Student: Which surface of the target does this nanobody cover?

Tutor: It covers a mostly helical patch, rich in charged and polar side chains, on a DUF2383 domain-containing protein from Flavobacteriaceae. All the structures and binding effects here come from computation, not measurement.

Student: The target sequence is: MKTTLEEAKENSHEDIVNHLQQLLEKNYDAEAGYKKAMTDADSSQLKNFLKQQAVLRNRFATELDKEIRDLNETPKEKGSVTGSLHRTWIDIKTAVTGNDDEAVLEECIRGEKASVSEYEDALTNQQFPPKIQHTLTKQVDEVKATLHKVKSLEDLKD

The starting nanobody is: EVQLVESGGGVVQPGGSLRLSCAASGFNINVFEMSWVRQAPGKGPEWVSSILGGTGTTMYADSVKGRFTISRDNSKNTLYLQMNSLRPEDTALYYCAKDAVLDIEAPRSSQGTLVTVSS

The predicted pose of the binder on its target:
Amino acid sequence: MKTTLEEAKENSHEDIVNHLQQLLEKNYDAEAGYKKAMTDADSSQLKNFLKQQAVLRNRFATELDKEIRDLNETPKEKGSVTGSLHRTWIDIKTAVTGNDDEAVLEECIRGEKASVSEYEDALTNQQFPPKIQHTLTKQVDEVKATLHKVKSLEDLKD
Amino acid sequence: EVQLVESGGGVVQPGGSLRLSCAASGFNINVFEMSWVRQAPGKGPEWVSSILGGTGTTMYADSVKGRFTISRDNSKNTLYLQMNSLRPEDTALYYCAKDAVLDIEAPRSSQGTLVTVSS
């Protein structure tokens, strides 16, 4: 029979894993969205930026996968999500008509800002173990660094 | 309740120095991006500098690079801006903000501290 303290510890573990699984899925969605947008983008500078963002999001997913496994849980797999639940990133290209590279970048920036909010909601609403908290804050720091550097297509020329 | 209180402003001559402080309460500054934003008379807000939560990475607007240094003291939950080689164009109301990268135009929740650089 579980004590009240044991139930509280179990709930914290379950909540931690649920947050990590949600962030994992969102990073897989972002990676897929960037890859799709990259094939439809026109300028080489935008294509290179989208490729770099896809690689970054894949690394984030890999890091989250490892943290979930370290908690003795099974991470959700890439491509295992069906339906519309985490489609923010998958449809970046389909939300833009006319193959407008500036509009594609603007949607990417909106997605990156939503990602910051999602990470910070998790960090605010859940106390994570120090290693996991460090991983999450480092990931969101990288997203914020990108947002500070890239505001328009002009910022991609260098 | 989130509160930010700026201090350290004043009047200095060109070439002078000031150190601004921003005492934060209601949240832990080492988790979030913290920024300094300034607003000159008749102008919109201008991002000055940020320090990122996890890594402590610092970033600066081109107009202040090499002259200003952002830092924080997590034990005091306080953000700092060391301003050196001040110029008349640095005259502005300075305030700190949480997550300025998301919306620089968001309404200011603090009074700020006035910096005036003049002969």
């Amino acid at each position: 029979m579980k004590t009240t303290l044991e139930e509280a510890k179990e709930n914290s573990h379950e909540d931690i894993v649920n947050h990590l699984q949600q962030l994992l899925e969102k990073n897989y969605d972002a990676e897929a969205g960037y890859k799709k947008a990259m094939t439809d983008a026109d300028s080489s500078q935008l294509k290179n930026f989208l490729k770099q963002q896809a690689v970054l999001r894949n690394r984030f997913a890999t890091e989250l996968d490892k943290e979930i496994r370290d908690l003795n849980e099974t991470p959700k797999e890439k491509g295992s999500v069906t339906g519309s639940l985490h489609r923010t990133w998958i449809d970046i290209k389909t939300a833009v008509t006319g193959n407008d590279d500036e509009a594609v970048l603007e949607e990417c920036i909106r997605g990156e800002k939503a990602s910051v909010s999602e990470y910070e909601d998790a960090l605010t609403n859940q106390q994570f173990p120090p290693k996991i908290q460090h991983t999450l804050t480092k990931q969101v720091d990288e997203v914020k660094a990108t947002l500070h550097k890239v505001k328009s297509l002009e910022d991609l020329k260098d | 309740e989130v509160q930010l209180v700026e201090s350290g402003g004043g009047v200095v001559q060109p070439g002078g120095s000031l150190r601004l402080s921003c005492a934060a309460s209601g949240f832990n500054i080492n988790v979030f991006e913290m920024s300094w934003v300034r607003q000159a008379p008749g102008k919109g807000p201008e991002w000055v500098s940020s320090i990122l939560g996890g890594t402590g990475t610092t970033m600066y607007a081109d107009s202040v690079k090499g002259r200003f240094t952002i830092s924080r003291d997590n034990s005091k939950n306080t953000l700092y801006l060391q301003m050196n080689s001040l110029r008349p164009e640095d005259t502005a109301l300075y305030y700190c903000a949480k997550d300025a990268v998301l919306d620089i135009e968001a309404p200011r929740s603090s009074q700020g501290t006035l910096v005036t650089v003049s002969s």

Numbering runs sequentially along each chain, without an antibody scheme. Taking this nanobody as the reference, what does its mutation P107A do?

Tutor: Predicted binding is essentially unchanged. Neither proline nor alanine makes lasting contact with the target, and the reference stays as it is.

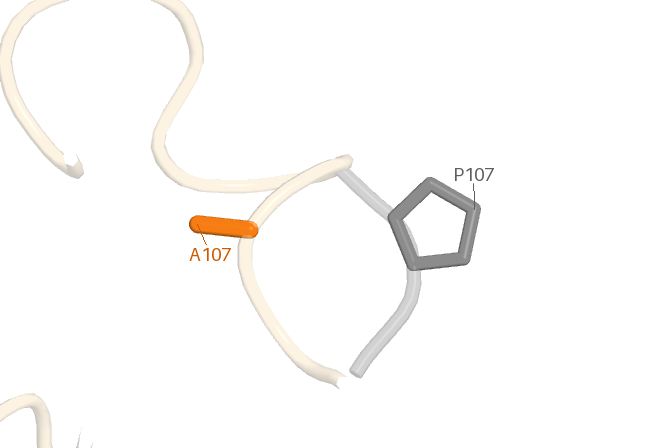
P107A, with no target residue nearby; close-ups show old side chains in gray, new ones in orange and target residues in blue. These views use one predicted model apiece and draw its polar contacts as dashes; only those that persist from model to model count as bonds in the text.

Student: What about F32Y/D99L?

Tutor: That mutant is predicted to bind far more weakly, and its pose is uncertain. In the reference, Phe32 rests against target Glu120, while Asp99 forms a salt bridge with target Lys144. Leucine removes a like charge near Glu120 but cannot keep that bridge. Either mutation could be responsible.

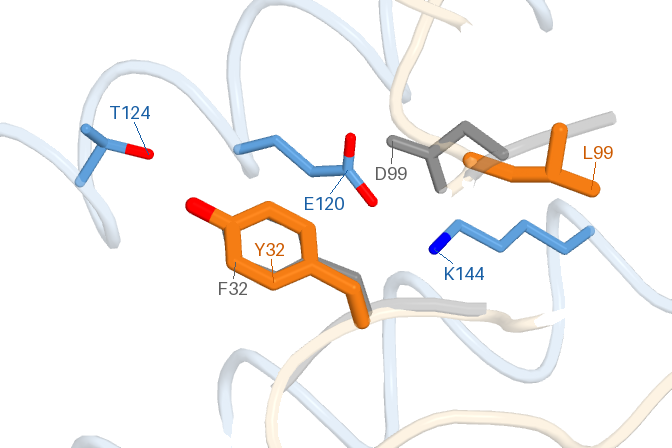
F32Y/D99L with target Glu120, Thr124 and Lys144.

Student: And G53A/G54Y?

Tutor: It is predicted to bind more tightly and becomes the reference. Both positions keep their backbone hydrogen bonds to target Asp141, and Tyr54 adds packing against target His134, Thr137 and Lys138. Binder Glu33 gains a salt bridge to target Lys144, though binder Leu52 and Thr55 lose some packing. The ring may help by covering more helix, but alanine arrives with it.

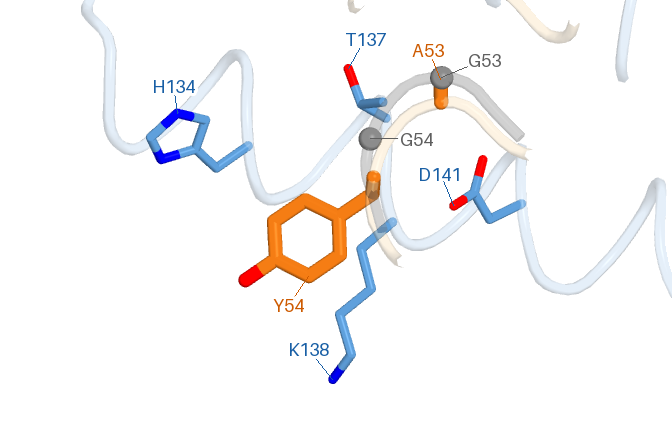
G53A/G54Y with target His134, Thr137, Lys138 and Asp141.

Student: How does I29F fare?

Tutor: It brings a predicted gain and is carried forward. Neither side chain steadily touches the target, so the effect may come through loop shape. Binder Val31 now meets target Gln133, while binder Glu33 loses its salt bridge and Thr55 loses a hydrogen bond to target Asp141.

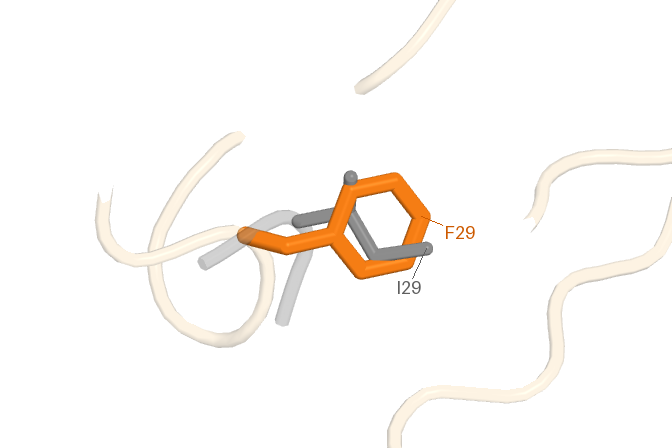
I29F, with no target residue close enough to draw.

Student: What happens with E33T?

Tutor: Predicted binding is much weaker. Glu33 lies against target Lys144 and His148 and hydrogen-bonds to the histidine. Threonine is shorter and uncharged, so it probably cannot do the same, though the mutant has no reliable pose.

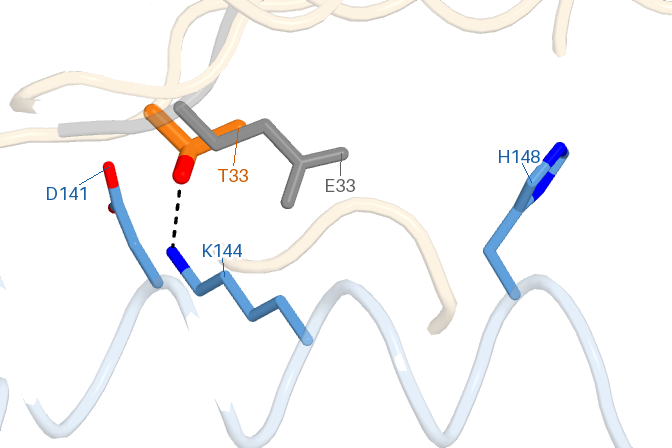
E33T with target Asp141, Lys144 and His148.

Student: And S50Y/D99H?

Tutor: A large predicted loss, with no trustworthy placement. Ser50 only grazes target His148, so tyrosine may crowd that spot, and histidine removes the negative charge that pairs Asp99 with target Lys144. The two effects cannot be separated.

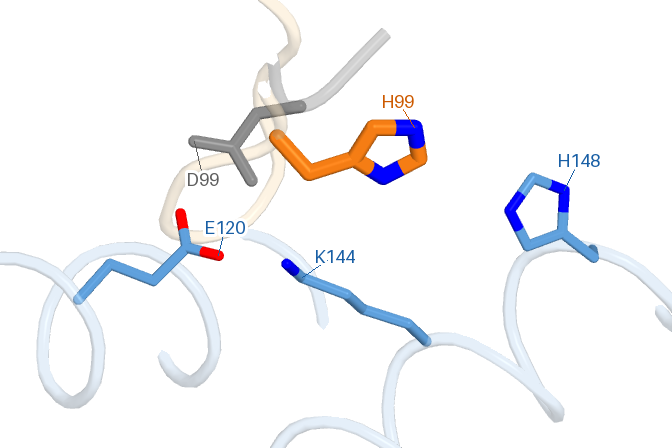
D99H with target Glu120, Lys144 and His148.

Student: What does E33D do?

Tutor: It is predicted to bind far worse, again without a dependable pose. Aspartate keeps the charge but is one carbon shorter. Together with threonine, this suggests that glutamate's reach toward target Lys144 and His148 matters.

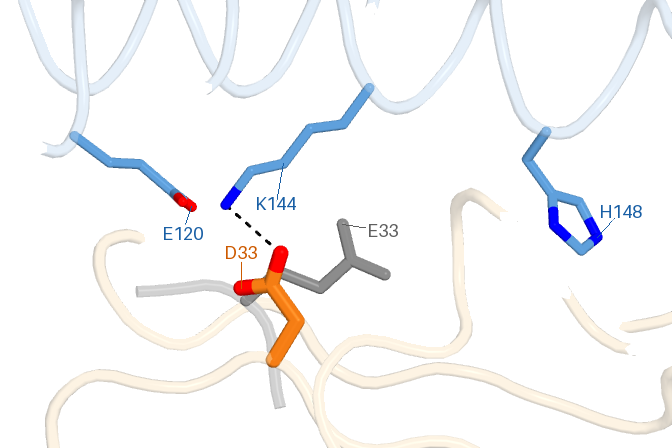
E33D with target Glu120, Lys144 and His148.

Student: How about L52V?

Tutor: Predicted binding is far weaker. Valine still sits against target Asp141, as leucine does, but binder Thr55 loses its backbone hydrogen bond to that residue. Branching close to the backbone may shift the loop.

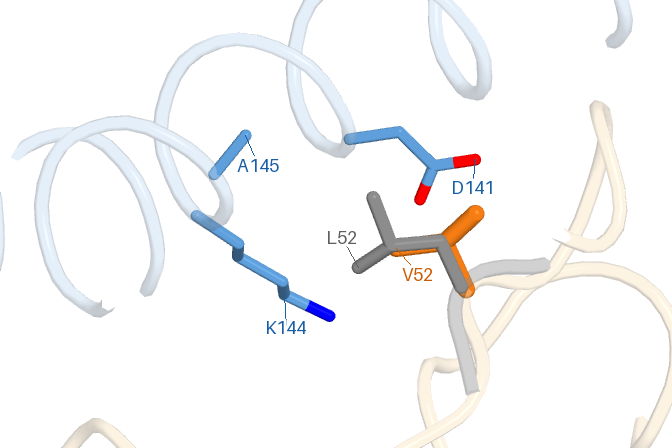
L52V with target Asp141, Lys144 and Ala145.

Student: And A53G?

Tutor: This mutant is predicted to bind much more weakly. Alanine's backbone hydrogen bond to target Asp141 gives way to a faint touch. Binder Leu102 also loses its hydrogen bond to target Lys113, although binder Leu52 gains contact with target Lys144. So Ala53 matters alongside Tyr54, perhaps because it restrains the loop more than glycine does.

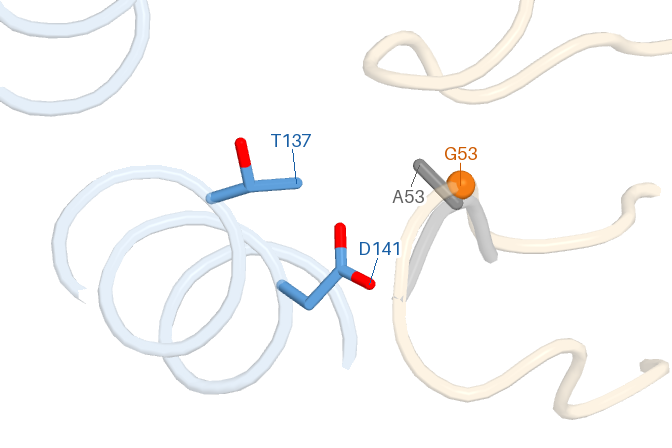
A53G with target Thr137 and Asp141.

Student: What comes of F32Y/V101F?

Tutor: A steep predicted loss, with the pose unresolved. Val101 nestles against target Lys144, Leu147 and His148, where a ring may be too bulky. Tyrosine's added hydroxyl could equally disturb the fit against target Glu120.

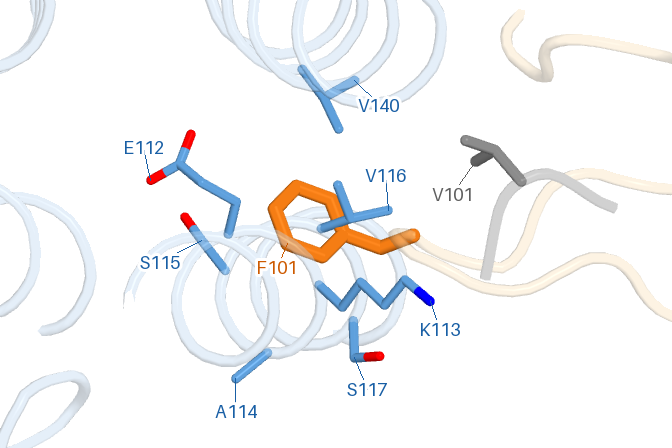
V101F with target residues including Lys113, Val116, Ser117 and Val140.

Student: And F32H/D99M?

Tutor: It is predicted to bind much worse and cannot be placed with confidence. Histidine offers target Glu120 a smaller, more polar ring, and methionine cannot form a salt bridge with target Lys144. Either change might account for the loss.

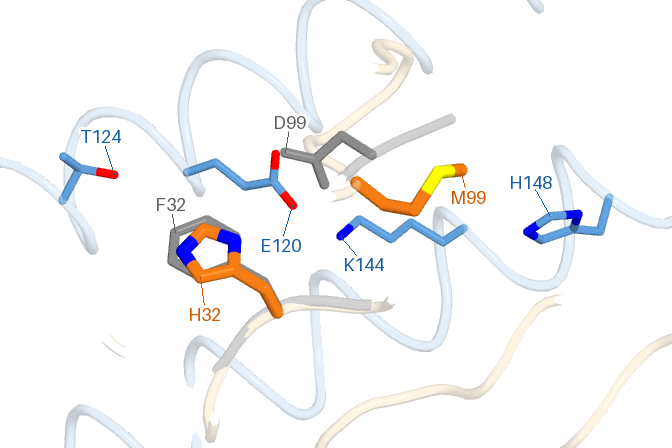
F32H/D99M with target Glu120, Thr124, Lys144 and His148.

Student: What about F32P/T55S?

Tutor: Predicted binding is again far weaker. Pro32 merely brushes target Glu120 and Lys144, whereas Ser55 keeps the backbone hydrogen bond to target Asp141. Binder Val31 moves from target Gln133 to Glu120, and binder Val101 leaves Lys144. Losing the ring is a plausible cause, but it is not isolated.

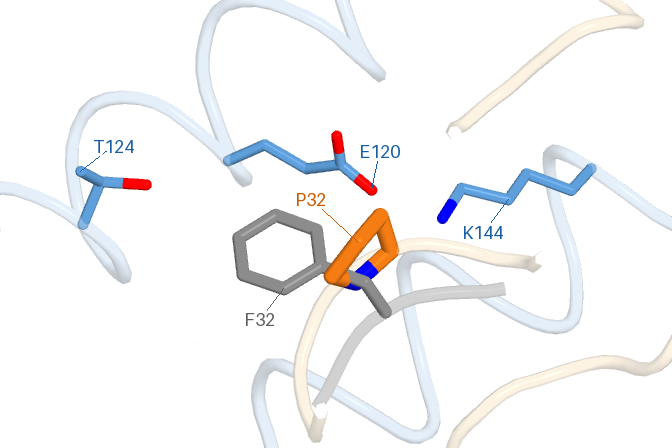
F32P with target Glu120, Thr124 and Lys144.

Student: How does F32L/S50E compare?

Tutor: It shows a large predicted loss, and its pose is in doubt. Leucine lacks the flat face that Phe32 lays on target Glu120, while glutamate replaces a small serine near target His148. Neither can be singled out.

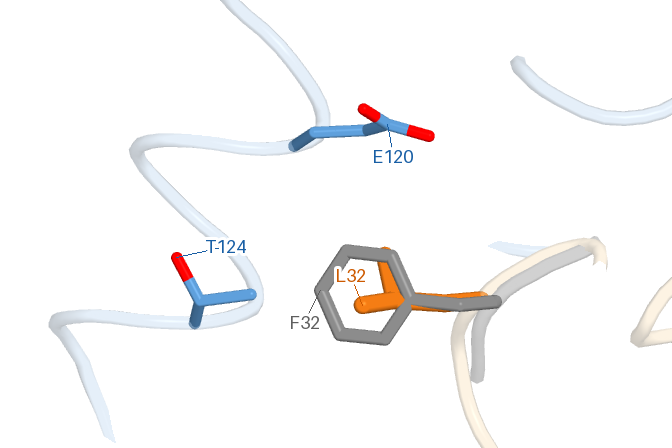
F32L with target Glu120 and Thr124.

Student: And V31G?

Tutor: That one is predicted to bind far more weakly. Valine's packing against target Gln133 disappears, and glycine only skims target Thr137. A side chain seems necessary to fill this space.

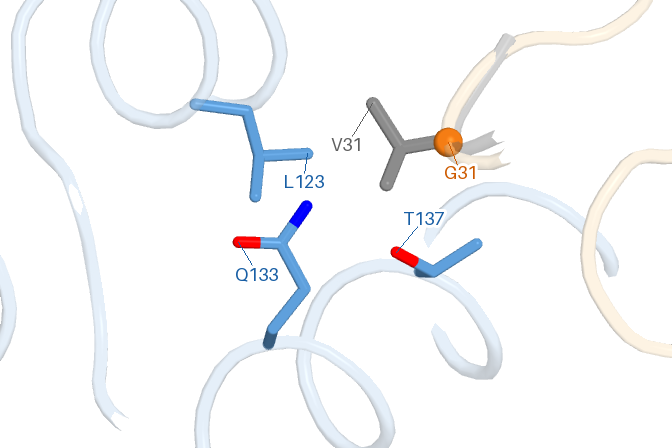
V31G with target Leu123, Gln133 and Thr137.

Student: What does L102E do?

Tutor: Predicted binding is much weaker. Leu102 presses against target Lys113 and Val116, with a backbone hydrogen bond to the lysine, which glutamate hardly reaches. Binder Trp47 and Val101 lose packing too, though Leu52 gains some. Despite the lysine's charge, its carbon chain and Val116 appear to prefer a nonpolar partner.

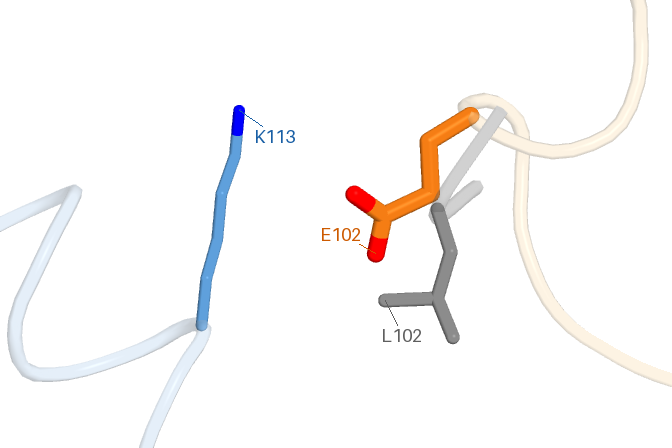
L102E with target Lys113.

Student: And V31H/S50T?

Tutor: It is predicted to bind far worse. His31 adds a hydrogen bond to its packing against target Gln133, and Thr50 settles against target His148. However, binder Trp47 loses contact with His148, and binder Leu102 loses its hydrogen bond to target Lys113. The new contacts may come at the cost of more useful ones.

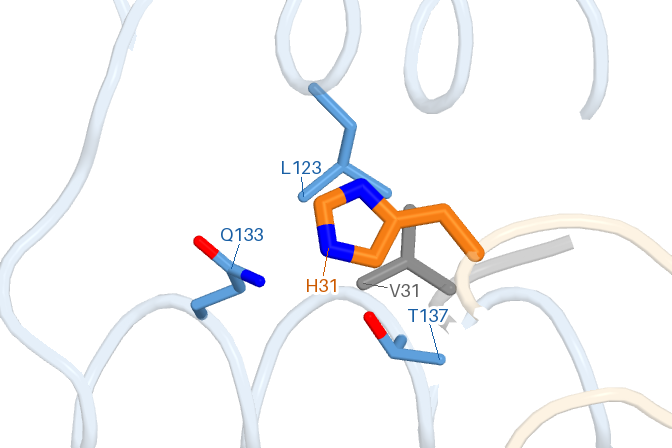
V31H with target Leu123, Gln133 and Thr137.

Student: What about V31L/V101I?

Tutor: Predicted binding is stronger, making this the reference. Leu31 keeps the contact with target Gln133, and Ile101 holds target Leu147 and His148 but no longer Lys144. Binder Thr55 regains a hydrogen bond to target Asp141, while binder Leu102 loses its bond to target Lys113. Slightly larger nonpolar side chains may fit more snugly, but the contacts do not clearly explain the gain or credit either mutation.

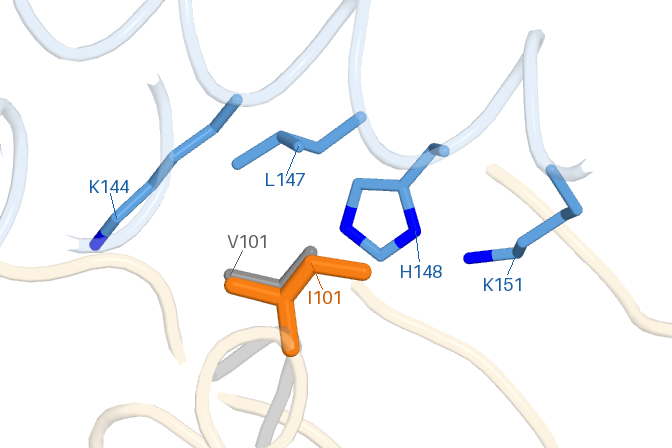
V101I with target Lys144, Leu147, His148 and Lys151.

Student: Which design ranks highest overall?

Tutor: The one carrying I29F/V31L/G53A/G54Y/V101I, which is predicted to bind far more tightly than the start and has a confidently modelled interface. Its sequence is: EVQLVESGGGVVQPGGSLRLSCAASGFNFNLFEMSWVRQAPGKGPEWVSSILAYTGTTMYADSVKGRFTISRDNSKNTLYLQMNSLRPEDTALYYCAKDAILDIEAPRSSQGTLVTVSS

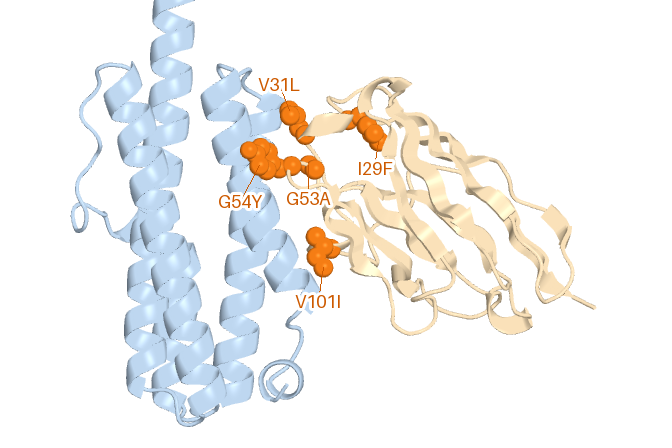
The final complex, with the target pale blue, the binder pale orange and side chains that differ from the start as orange spheres.

Student: So what does this target want from a binder?

Tutor: The predictions favor a polar core flanked by packing contacts. Target Asp141 takes backbone hydrogen bonds from binder positions 53 to 55, best with Leu52 and Ala53, while Tyr54 covers the adjoining helix. Target Lys144 pairs with binder Glu33 and Asp99, and target His148 is surrounded by binder Glu33, Trp47, Met59 and Ile101.

Around that core, they favor nonpolar binder side chains: Leu31 on target Gln133, Phe32 on Glu120, and Leu102 on Lys113 and Val116, with Phe29 apparently helping indirectly.

They disfavor shortening Glu33, glycine at 31 or 53, valine at 52 and glutamate at 102. Keeping Phe32, Ser50 and Asp99 also looks safest, although those positions change only in double mutants, so their individual roles are less certain.